The target was the S4 RNA-binding domain of tyrosine--tRNA ligase from Prochlorococcus marinus.

Target sequence: AKAFYLFSKMEMCSSSSEARRQILGGGVRIDGKKIMDPNLEFHTPDDLIGKILQVGKKKFLRVST

Starting antibody Fv, numbered sequentially along each chain: VH: EVQLVQSGAEVKKPGSSVKVSCKASGYTLSDYYLSWVRQAPGQGLEWMGVILLLKDYTNYAQKFQGRVTITADESTSTAYMELSSLRSEDTAVYYCARQSIEEGDIFDYWGQGTLVTVSS VL: NFMLTQPHSVSESPGKTVTISCTRSSGSIRSFPVQWYQQRPGSAPTTVIYENNKRPSGVPDRFSGSIDSSSNSASLTISGLKTEDEADYYCQSSDARNSEWVFGGGTKLTVL

Structure prediction before any mutation:
Amino acid sequence: AKAFYLFSKMEMCSSSSEARRQILGGGVRIDGKKIMDPNLEFHTPDDLIGKILQVGKKKFLRVST
Amino acid sequence: EVQLVQSGAEVKKPGSSVKVSCKASGYTLSDYYLSWVRQAPGQGLEWMGVILLLKDYTNYAQKFQGRVTITADESTSTAYMELSSLRSEDTAVYYCARQSIEEGDIFDYWGQGTLVTVSS
Amino acid sequence: NFMLTQPHSVSESPGKTVTISCTRSSGSIRSFPVQWYQQRPGSAPTTVIYENNKRPSGVPDRFSGSIDSSSNSASLTISGLKTEDEADYYCQSSDARNSEWVFGGGTKLTVL
């Protein structure tokens, strides 16, 4: 699954278009690390478990199950 | 003004542990990722691990998994790095470094470094 | 799970231009931002380039950064070399999928 889709699906961004804009604009981090490619591939949703998703300065989600 | 002030130099024997402190001032310690980076004499920088206290999050480089523990105490604004089972190869300067939220992925403030010497 | 490879040393005369390379062993150089740090002897590192090509406030514009997808590398370019530029330089990047920060091995810049 691609980063822009995951951030939209997890409601970190309001839409896929918003997720793409935020990633390209430098507003998206995983475990404090900025991602710059909206098409960055994650092999499974399990790749995100335990990680901290971030959009902007204050919107955080710790991925758990 | 943001400052990171580390504990003083230590001399340790092989097989023992060391705990280096990093006292933060000028910002709220729990709100920022804080990493530990070491540098052996004449060698390069080596990332060891990170804490984000707000989210109860730590992560360690694979090389140090099982030997390093990074903690923080919000009430004293102090982070700690403990490295166990010390070997001569662990002789290094150990730095704490804060991750910026303003300027991308940089470590914007660094402690002064703590020399840990491991010798018999 | 990846390495950043830099030349061990470079040298150049004052006033000239030097380029320090940083090659990523796996994953694309363009997927995660590259930072560059300068370290003078006895001091903690300081940032000279972040997010591939941006300069923090106070860093002179003779420092520039770039990336090249075809060679999977980043470059730090210092023009108008000054003797005070003599230092160790480290690139740094990450892979958000494995949650590690990685520094390059470092390059000693000598200004002769």
């Amino acid at each position: 699954a691609k980063a822009f889709y995951l951030f939209s699906k997890m409601e970190m961004c309001s839409s896929s278009s918003e997720a793409r804009r935020q990633i390209l604009g430098g507003g998206v981090r995983i475990d404090g690390k900025k991602i710059m490619d909206p098409n960055l591939e994650f092999h499974t949703p399990d790749d995100l478990i335990g990680k901290i998703l971030q959009v902007g300065k204050k919107k955080f989600l710790r991925v758990s199950t | 003004e943001v400052q990171l002030v580390q504990s003083g130099a230590e001399v340790k024997k092989p097989g023992s542990s060391v705990k280096v402190s990093c006292k933060a001032s000028g910002y709220t310690l729990s709100d920022y990722y804080l990493s530990w980076v070491r540098q052996a004499p004449g060698q390069g920088l080596e990332w060891m691990g990170v804490i984000l206290l707000l989210k109860d999050y730590t992560n360690y480089a694979q090389k140090f998994q099982g030997r390093v523990t990074i903690t923080a105490d919000e009430s004293t604004s102090t982070a700690y790095m403990e490295l166990s089972s010390l070997r001569s190869e662990d002789t290094a300067v150990y730095y704490c470094a804060r991750q910026s939220i303003e300027e991308g992925d940089i470590f914007d403030y660094w402690g002064q470094g703590t020399l840990v010497t491991v010798s018999s | 799970n990846f390495m950043l490879t830099q030349p061990h040393s470079v040298s150049e005369s004052p006033g000239k231009t030097v380029t320090i390379s940083c090659t990523r062993s796996s994953g694309s150089i363009r997927s995660f931002p590259v930072q560059w740090y300068q370290q003078r002897p006895g001091s903690a590192p300081t940032t000279v380039i972040y997010e591939n090509n941006k300069r923090p406030s106070g860093v002179p514009d003779r420092f520039s950064g770039s990336i090249d997808s075809s060679s999977n590398s980043a470059s730090l370019t210092i023009s108008g070399l000054k003797t005070e530029d003599e230092a160790d330089y480290y690139c740094q990047s990450s892979d958000a999928r494995n949650s590690e920060w990685v520094f390059g091995g470092g390059t000693k810049l000598t200004v002769l």

All structures and effects on binding described here came from computed models of the complex, and none was measured.

The first mutant had glutamate in place of heavy-chain Lys55, a CDR-H2 residue that lay against target Ile52 and Phe60 and hydrogen-bonded through its backbone to Arg62. The modelled interface was essentially unchanged, so the starting design remained the template. Glutamate lost Phe60 but kept Ile52 and the backbone bond, which suggested that charge mattered little here.

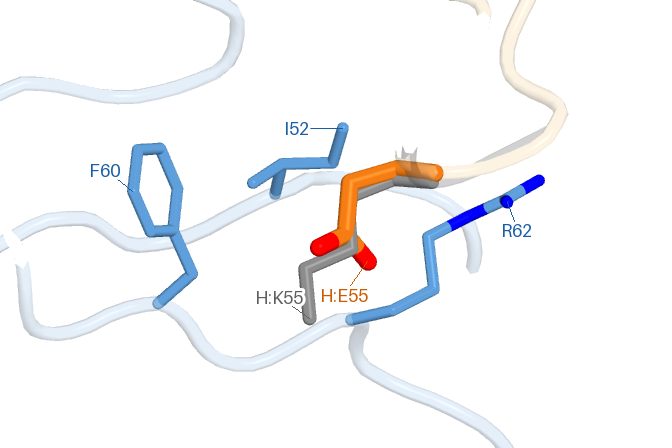
Glutamate (orange) in place of heavy-chain Lys55 (gray), with target Ile52, Phe60 and Arg62 (blue). These views use one predicted model apiece and draw its polar contacts as dashes; the description keeps to bonds found in a majority of the models.

Next came lysine in place of heavy-chain Tyr33 in CDR-H1. The tyrosine rested on target Asp31 and Gly32 and hydrogen-bonded to the glycine's backbone. The modelled interface deteriorated sharply. No reliable pose emerged, but a flexible lysine was probably a poor replacement for a flat ring against this loop, even with an aspartate nearby.

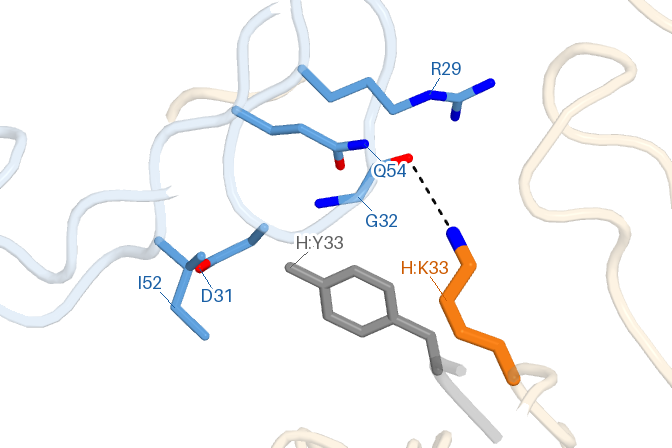
Lysine in place of heavy-chain Tyr33, with target Arg29, Asp31, Gly32, Ile52 and Gln54.

In CDR-L3, tyrosine was tried in place of light-chain Trp101, which leaned on target Lys33. This left the modelled interface about level, and the substitution was not kept. Tyrosine met the same lysine, so the smaller ring apparently sufficed.

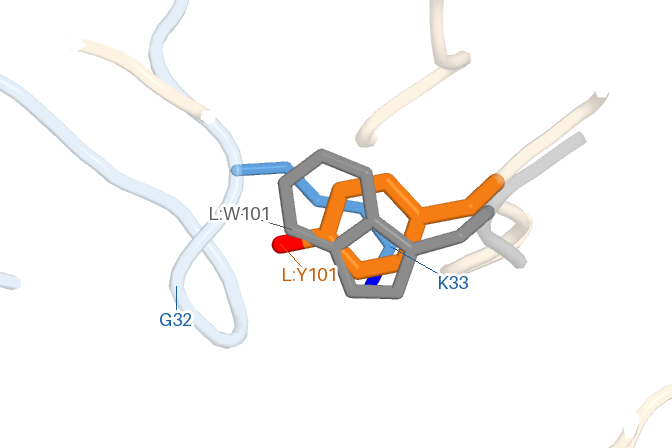
Tyrosine in place of light-chain Trp101, beside target Gly32 and Lys33.

Glutamate then went in place of light-chain Ser99, which hydrogen-bonded to target Asp31 and Lys51 and, through its backbone, to Lys33. The modelled interface neither improved nor deteriorated, and serine stayed. Glutamate only grazed Lys33, and light-chain Arg97 lost its backbone bond to target Lys51. The serine's polar network seemed more dispensable than it looked.

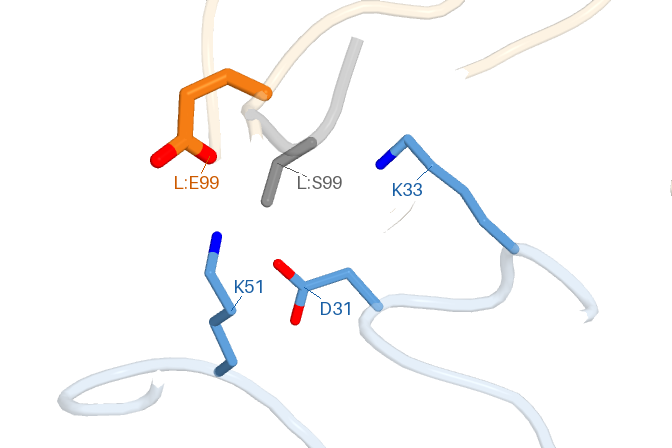
Glutamate in place of light-chain Ser99, with target Asp31, Lys33 and Lys51.

A light-chain double mutant carried methionine in place of Ser31 and tryptophan in place of Ser99. Ser31, in CDR-L1, shared a main-chain hydrogen bond with target Met36, while Ser99 bonded to target Asp31, Lys33 and Lys51. The modelled interface deteriorated, and the complex could not be placed with confidence. Tryptophan may have been too bulky for the site, though methionine could also have been responsible.

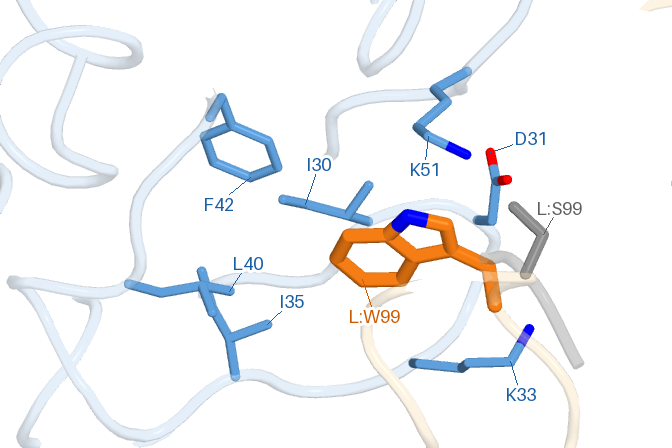
Tryptophan in place of light-chain Ser99, among target residues including Asp31, Lys33 and Lys51.

In CDR-H3, the next mutant had tyrosine in place of heavy-chain Glu102 and glutamine in place of heavy-chain Asp105. Glu102 had formed a salt bridge with target Lys57. Asp105 had formed one with target Arg29, besides touching Lys33 and Lys34 and bonding to the Lys34 backbone. The modelled interface improved, and this mutant became the template.

Tyr102 lay against target Gly56 and Lys57 and made a backbone bond to Arg29, whereas Gln105 found no stable partner. Heavy-chain Ile101 gained a backbone bond to target Gln54, and heavy-chain Gly104 lost its own to Arg29. The loop seemed to have resettled in a way that outweighed the lost salt bridges, but neither substitution could be credited alone.

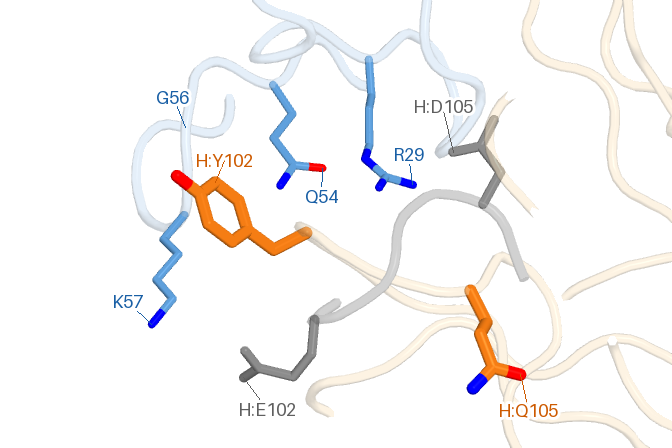
Tyrosine and glutamine in place of heavy-chain Glu102 and Asp105, the old binder overlaid on the new pose, with target Arg29, Gln54, Gly56 and Lys57.

Glutamate in place of heavy-chain Tyr102, the ring on target Gly56 and Lys57, was then paired with threonine in place of light-chain Arg97. The arginine stretched over target Leu40 and Phe42 and bonded to the Glu41 backbone. A large deterioration of the modelled interface followed. Glu102 touched Lys57 without recovering its salt bridge. Thr97 kept Phe42 and made a backbone bond to target Lys51, but lost Leu40 and Glu41. Reduced packing at either site could have been the cause.

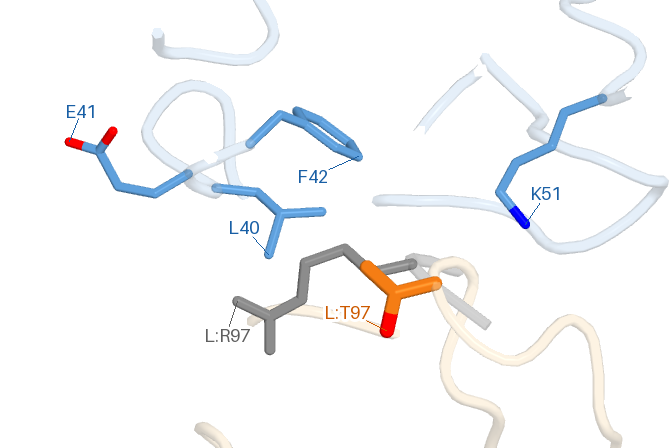
Threonine in place of light-chain Arg97, with target Leu40, Glu41, Phe42 and Lys51.

Another mutant combined tryptophan in place of heavy-chain Tyr57 with aspartate in place of light-chain Arg97. The tyrosine hydrogen-bonded to target Asp31 and nestled against Ile52 and Arg62, and the arginine spanned target Leu40 to Phe42. The modelled interface deteriorated. Trp57 still touched Asp31 and Ile52 but lost the hydrogen bond and Arg62, while heavy-chain Tyr33 traded its bond to target Gly32 for one to Gln54. Asp97 sat near target Asp47, so repulsion may have added to the disturbance.

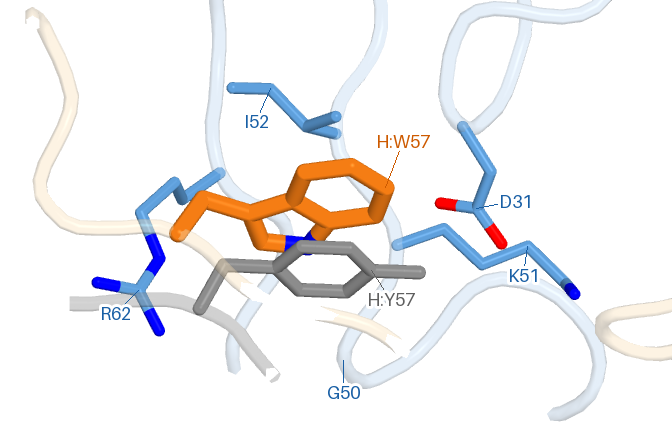
Tryptophan in place of heavy-chain Tyr57, with target residues including Asp31, Ile52 and Arg62.

Glutamate in place of heavy-chain Tyr102 appeared again, now with leucine in place of light-chain Phe32. The tyrosine had covered target Gly56 and Lys57, and the phenylalanine target Ile35 and Leu40. Together the substitutions made the modelled interface deteriorate. Glu102 retained only the backbone bond to target Arg29, and Leu32 touched target Lys33 and Ile35 but not Leu40. Losing either aromatic surface might have accounted for this.

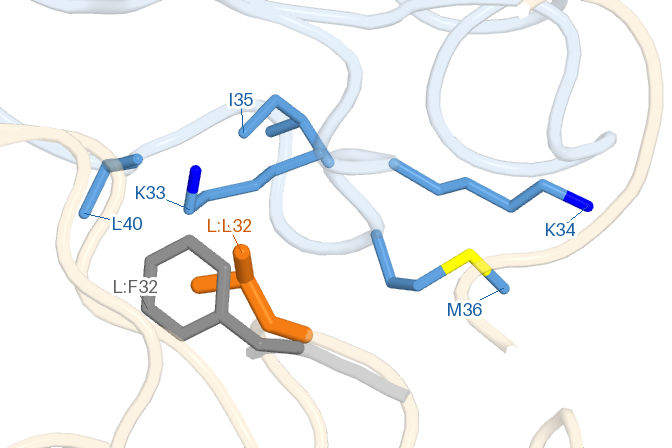
Leucine in place of light-chain Phe32, with target residues including Lys33, Ile35 and Leu40.

Aspartate was next put in place of light-chain Trp101, whose ring lay along target Lys33. The modelled interface improved, and the substitution joined the template. Asp101 stayed against the lysine and added a salt bridge to it. Elsewhere, heavy-chain Ile101 reached target Phe60, although CDR-L3 gave up some hydrogen bonding. Since tyrosine here had made no difference, the gain probably came from complementing the lysine's charge.

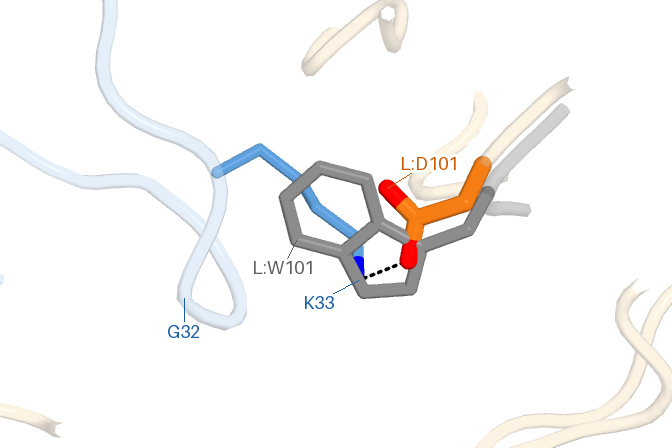
Aspartate in place of light-chain Trp101, beside target Gly32 and Lys33.

With glutamate in place of light-chain Ala96, which sat against target Ile30, the modelled interface deteriorated. Glu96 met target Leu40 instead, and neighbouring light-chain Arg97 came away from both Leu40 and Phe42. A long, charged side chain presumably suited this hydrophobic spot poorly and displaced its neighbour.

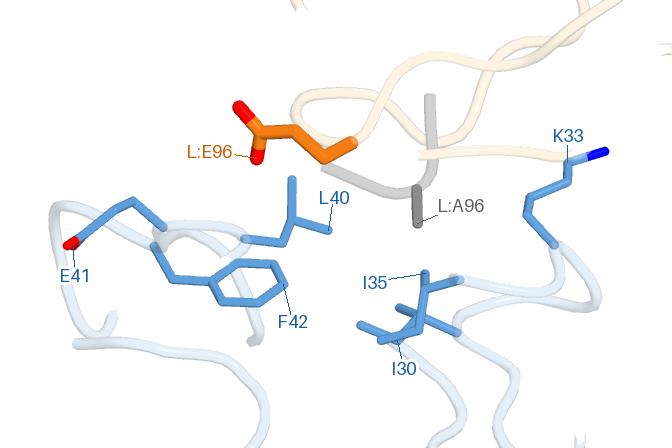
Glutamate in place of light-chain Ala96, with target residues including Ile30, Leu40 and Phe42.

The following mutant had alanine in place of heavy-chain Lys55 and serine in place of light-chain Arg97. The lysine had rested on target Ile52 and Phe60, the arginine on target Leu40 and Phe42. Here the modelled interface deteriorated severely. Ala55 scarcely reached the target, and Ser97 kept only a backbone bond to target Lys51, although heavy-chain Leu52 and Leu54 picked up Phe60. Lysine and arginine have long hydrocarbon stems, and removing one or both likely cost useful packing.

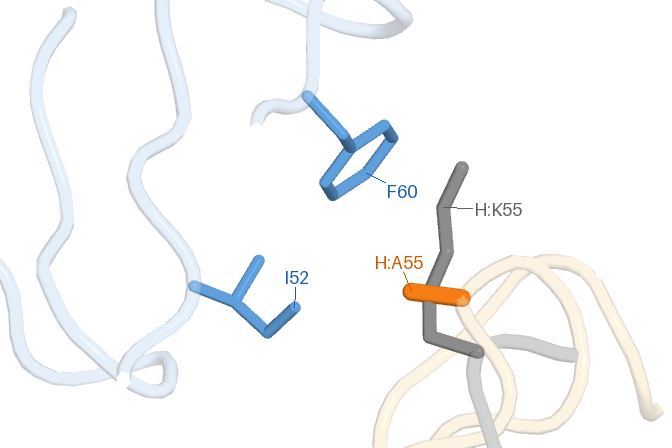
Alanine in place of heavy-chain Lys55, with target Ile52 and Phe60.

Leucine in place of heavy-chain Lys55, over target Ile52 and Phe60, came with threonine in place of heavy-chain Ile101, which also touched Phe60 and made a backbone bond to target Gln54. The modelled interface held steady, and neither was adopted. Leu55 reproduced the lysine's contacts, consistent with a mainly hydrophobic role, while Thr101 kept the bond but lost Phe60.

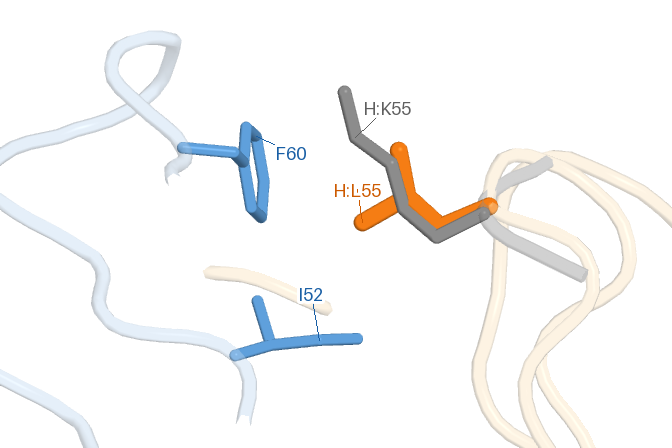
Leucine in place of heavy-chain Lys55, with target Ile52 and Phe60.

CDR-L1 then received threonine in place of light-chain Ser31 and tyrosine in place of light-chain Phe32. The serine had bonded backbone to backbone with target Met36, and the phenylalanine had touched target Ile35 and Leu40. The pair improved the modelled interface and entered the template. Thr31 preserved the bond and added contact with target Asp37 and Leu40. Tyr32 kept Ile35, but both it and light-chain Arg97 left Leu40. Threonine's extra methyl was a plausible contributor, though the substitutions were never tested separately.

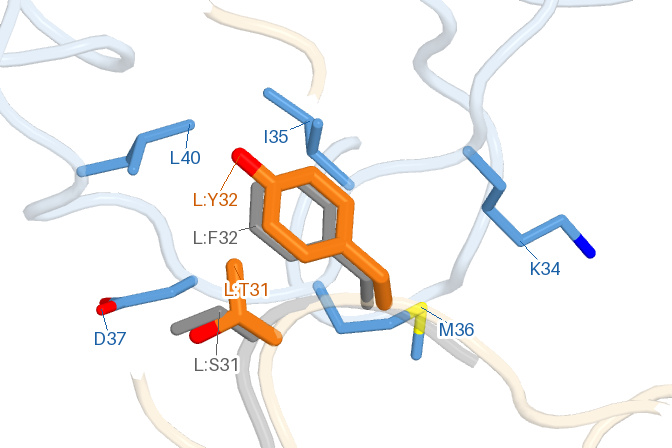
Threonine and tyrosine in place of light-chain Ser31 and Phe32, with target Lys34 through Asp37 and Leu40.

Also in the light chain, aspartate went in place of Ser94 and glutamine in place of Glu100. The serine lay against target Lys33, which the glutamate only brushed. The modelled interface deteriorated greatly. Both new residues kept much the same contacts, and Asp94 formed no salt bridge. Light-chain Thr31 and Pro33 lost target Asp37 and Met36, respectively, but the contacts did not explain so large an effect.

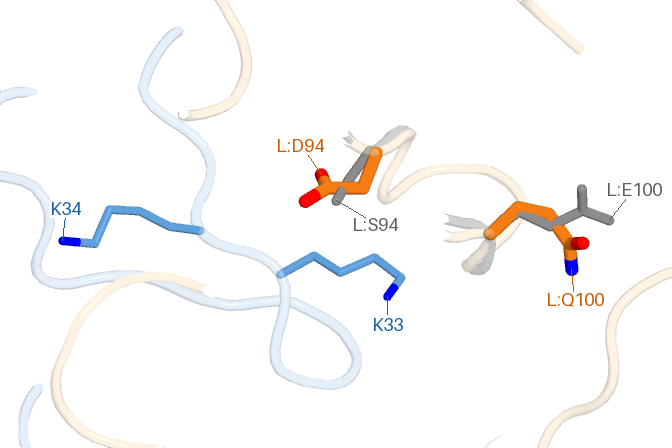
Aspartate and glutamine in place of light-chain Ser94 and Glu100, with target Lys33 and Lys34.

Isoleucine in place of light-chain Ala96, the residue against target Ile30, brought a steep deterioration of the modelled interface. Ile96 touched target Ile30, Lys33 and Phe42 and took over the backbone bond to Lys51 from light-chain Arg97. Despite the added contacts, its bulk may have shifted the loop. Taken with the glutamate result, this suggested that the site favored a small residue.

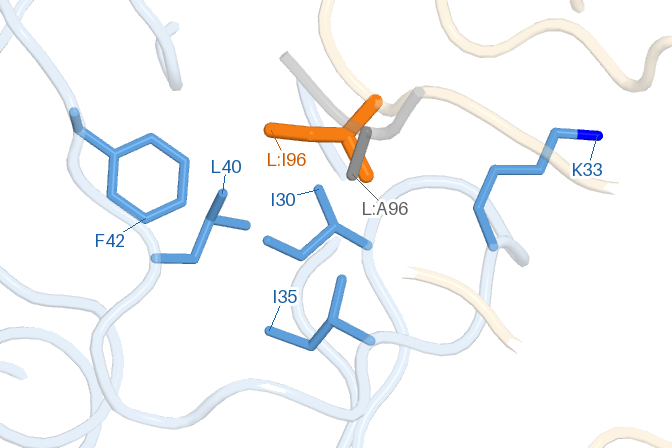
Isoleucine in place of light-chain Ala96, with target residues including Ile30, Lys33 and Phe42.

Threonine was tried on its own in place of heavy-chain Ile101, which touched target Phe60 and bonded through its backbone to Gln54. There was no appreciable change in the modelled interface, and isoleucine stayed. Threonine kept both interactions this time, perhaps because it shares isoleucine's branched shape.

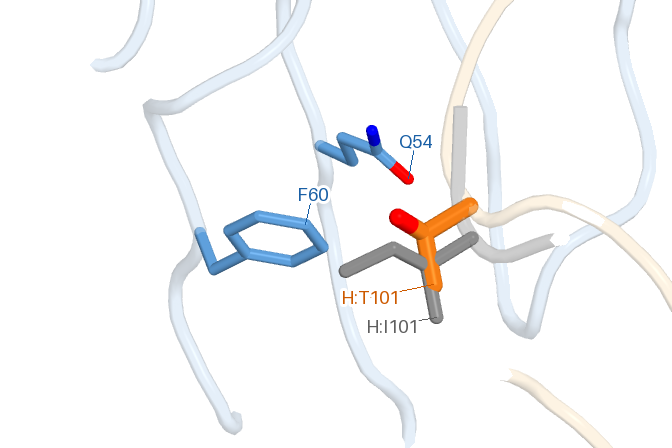
Threonine in place of heavy-chain Ile101, with target Gln54 and Phe60.

A further mutant had arginine in place of heavy-chain Glu103 and methionine in place of light-chain Asn98. The glutamate's backbone had bonded to target Arg29, while the asparagine only skimmed target Lys51. The modelled interface deteriorated. Arg103 bonded instead to the backbone of target Gly25, neighbouring CDR-H3 residues found new partners, and Met98 made no lasting contact. A positive charge near target Arg29 may have unsettled the loop, though an effect of the methionine could not be excluded.

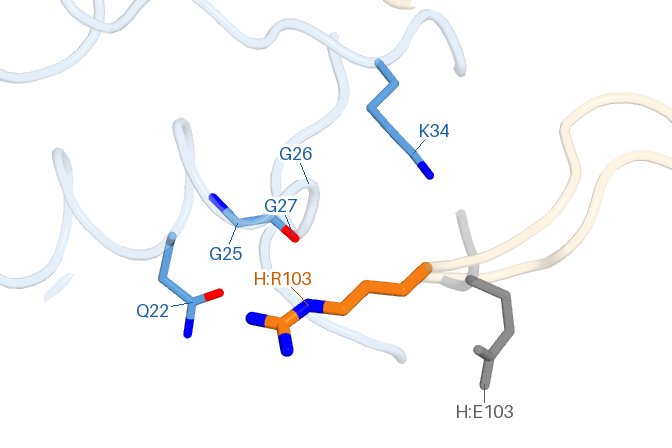
Arginine in place of heavy-chain Glu103, the old binder overlaid on the new pose, with target Gln22, Gly25, Gly26, Gly27 and Lys34.

The best design was therefore the template carrying heavy-chain Tyr102 and Gln105 and light-chain Thr31, Tyr32 and Asp101. Its modelled interface was confidently predicted and greatly improved over the start.

Final sequence: VH: EVQLVQSGAEVKKPGSSVKVSCKASGYTLSDYYLSWVRQAPGQGLEWMGVILLLKDYTNYAQKFQGRVTITADESTSTAYMELSSLRSEDTAVYYCARQSIYEGQIFDYWGQGTLVTVSS VL: NFMLTQPHSVSESPGKTVTISCTRSSGSIRTYPVQWYQQRPGSAPTTVIYENNKRPSGVPDRFSGSIDSSSNSASLTISGLKTEDEADYYCQSSDARNSEDVFGGGTKLTVL

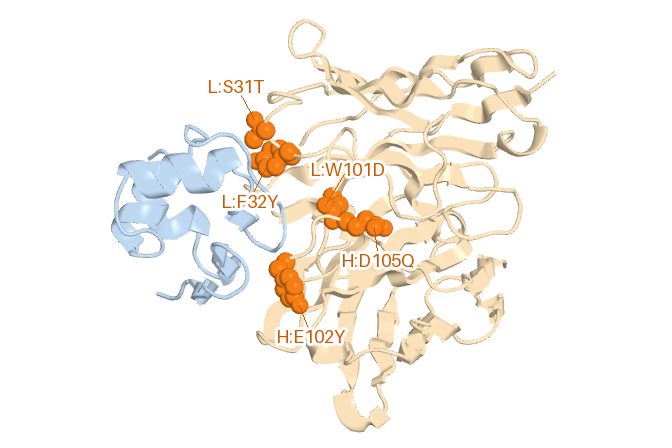
The whole final complex, with the target pale blue, the binder pale orange and side chains that differ from the start as orange spheres.

In the heavy chain, the predictions favored keeping Tyr33, and less certainly Tyr57, to supply rings and hydrogen bonds at target Asp31 and Gly32. Position 55 tolerated either charge or none among side chains long enough to reach target Ile52. CDR-H3 did best with Tyr102 against target Lys57, accompanied by Gln105 and by backbone bonds from positions 101 and 103 to target Gln54 and Arg29.

In the light chain, they favored aspartate at 101 to pair with target Lys33, and Thr31 with Tyr32 along target Ile35 to Leu40. Alanine suited position 96 against target Ile30. Arg97 over target Phe42 also seemed worth keeping, since every mutant lacking it fared worse, although each carried a second substitution.

The models argued against enlarging light-chain Ala96, putting lysine in place of heavy-chain Tyr33, or combining light-chain Asp94 with Gln100. Although this face of the target was rich in lysine and arginine, adding acidic residues was no general route to better predicted binding. It helped only where the new carboxylate formed a salt bridge and the existing packing survived.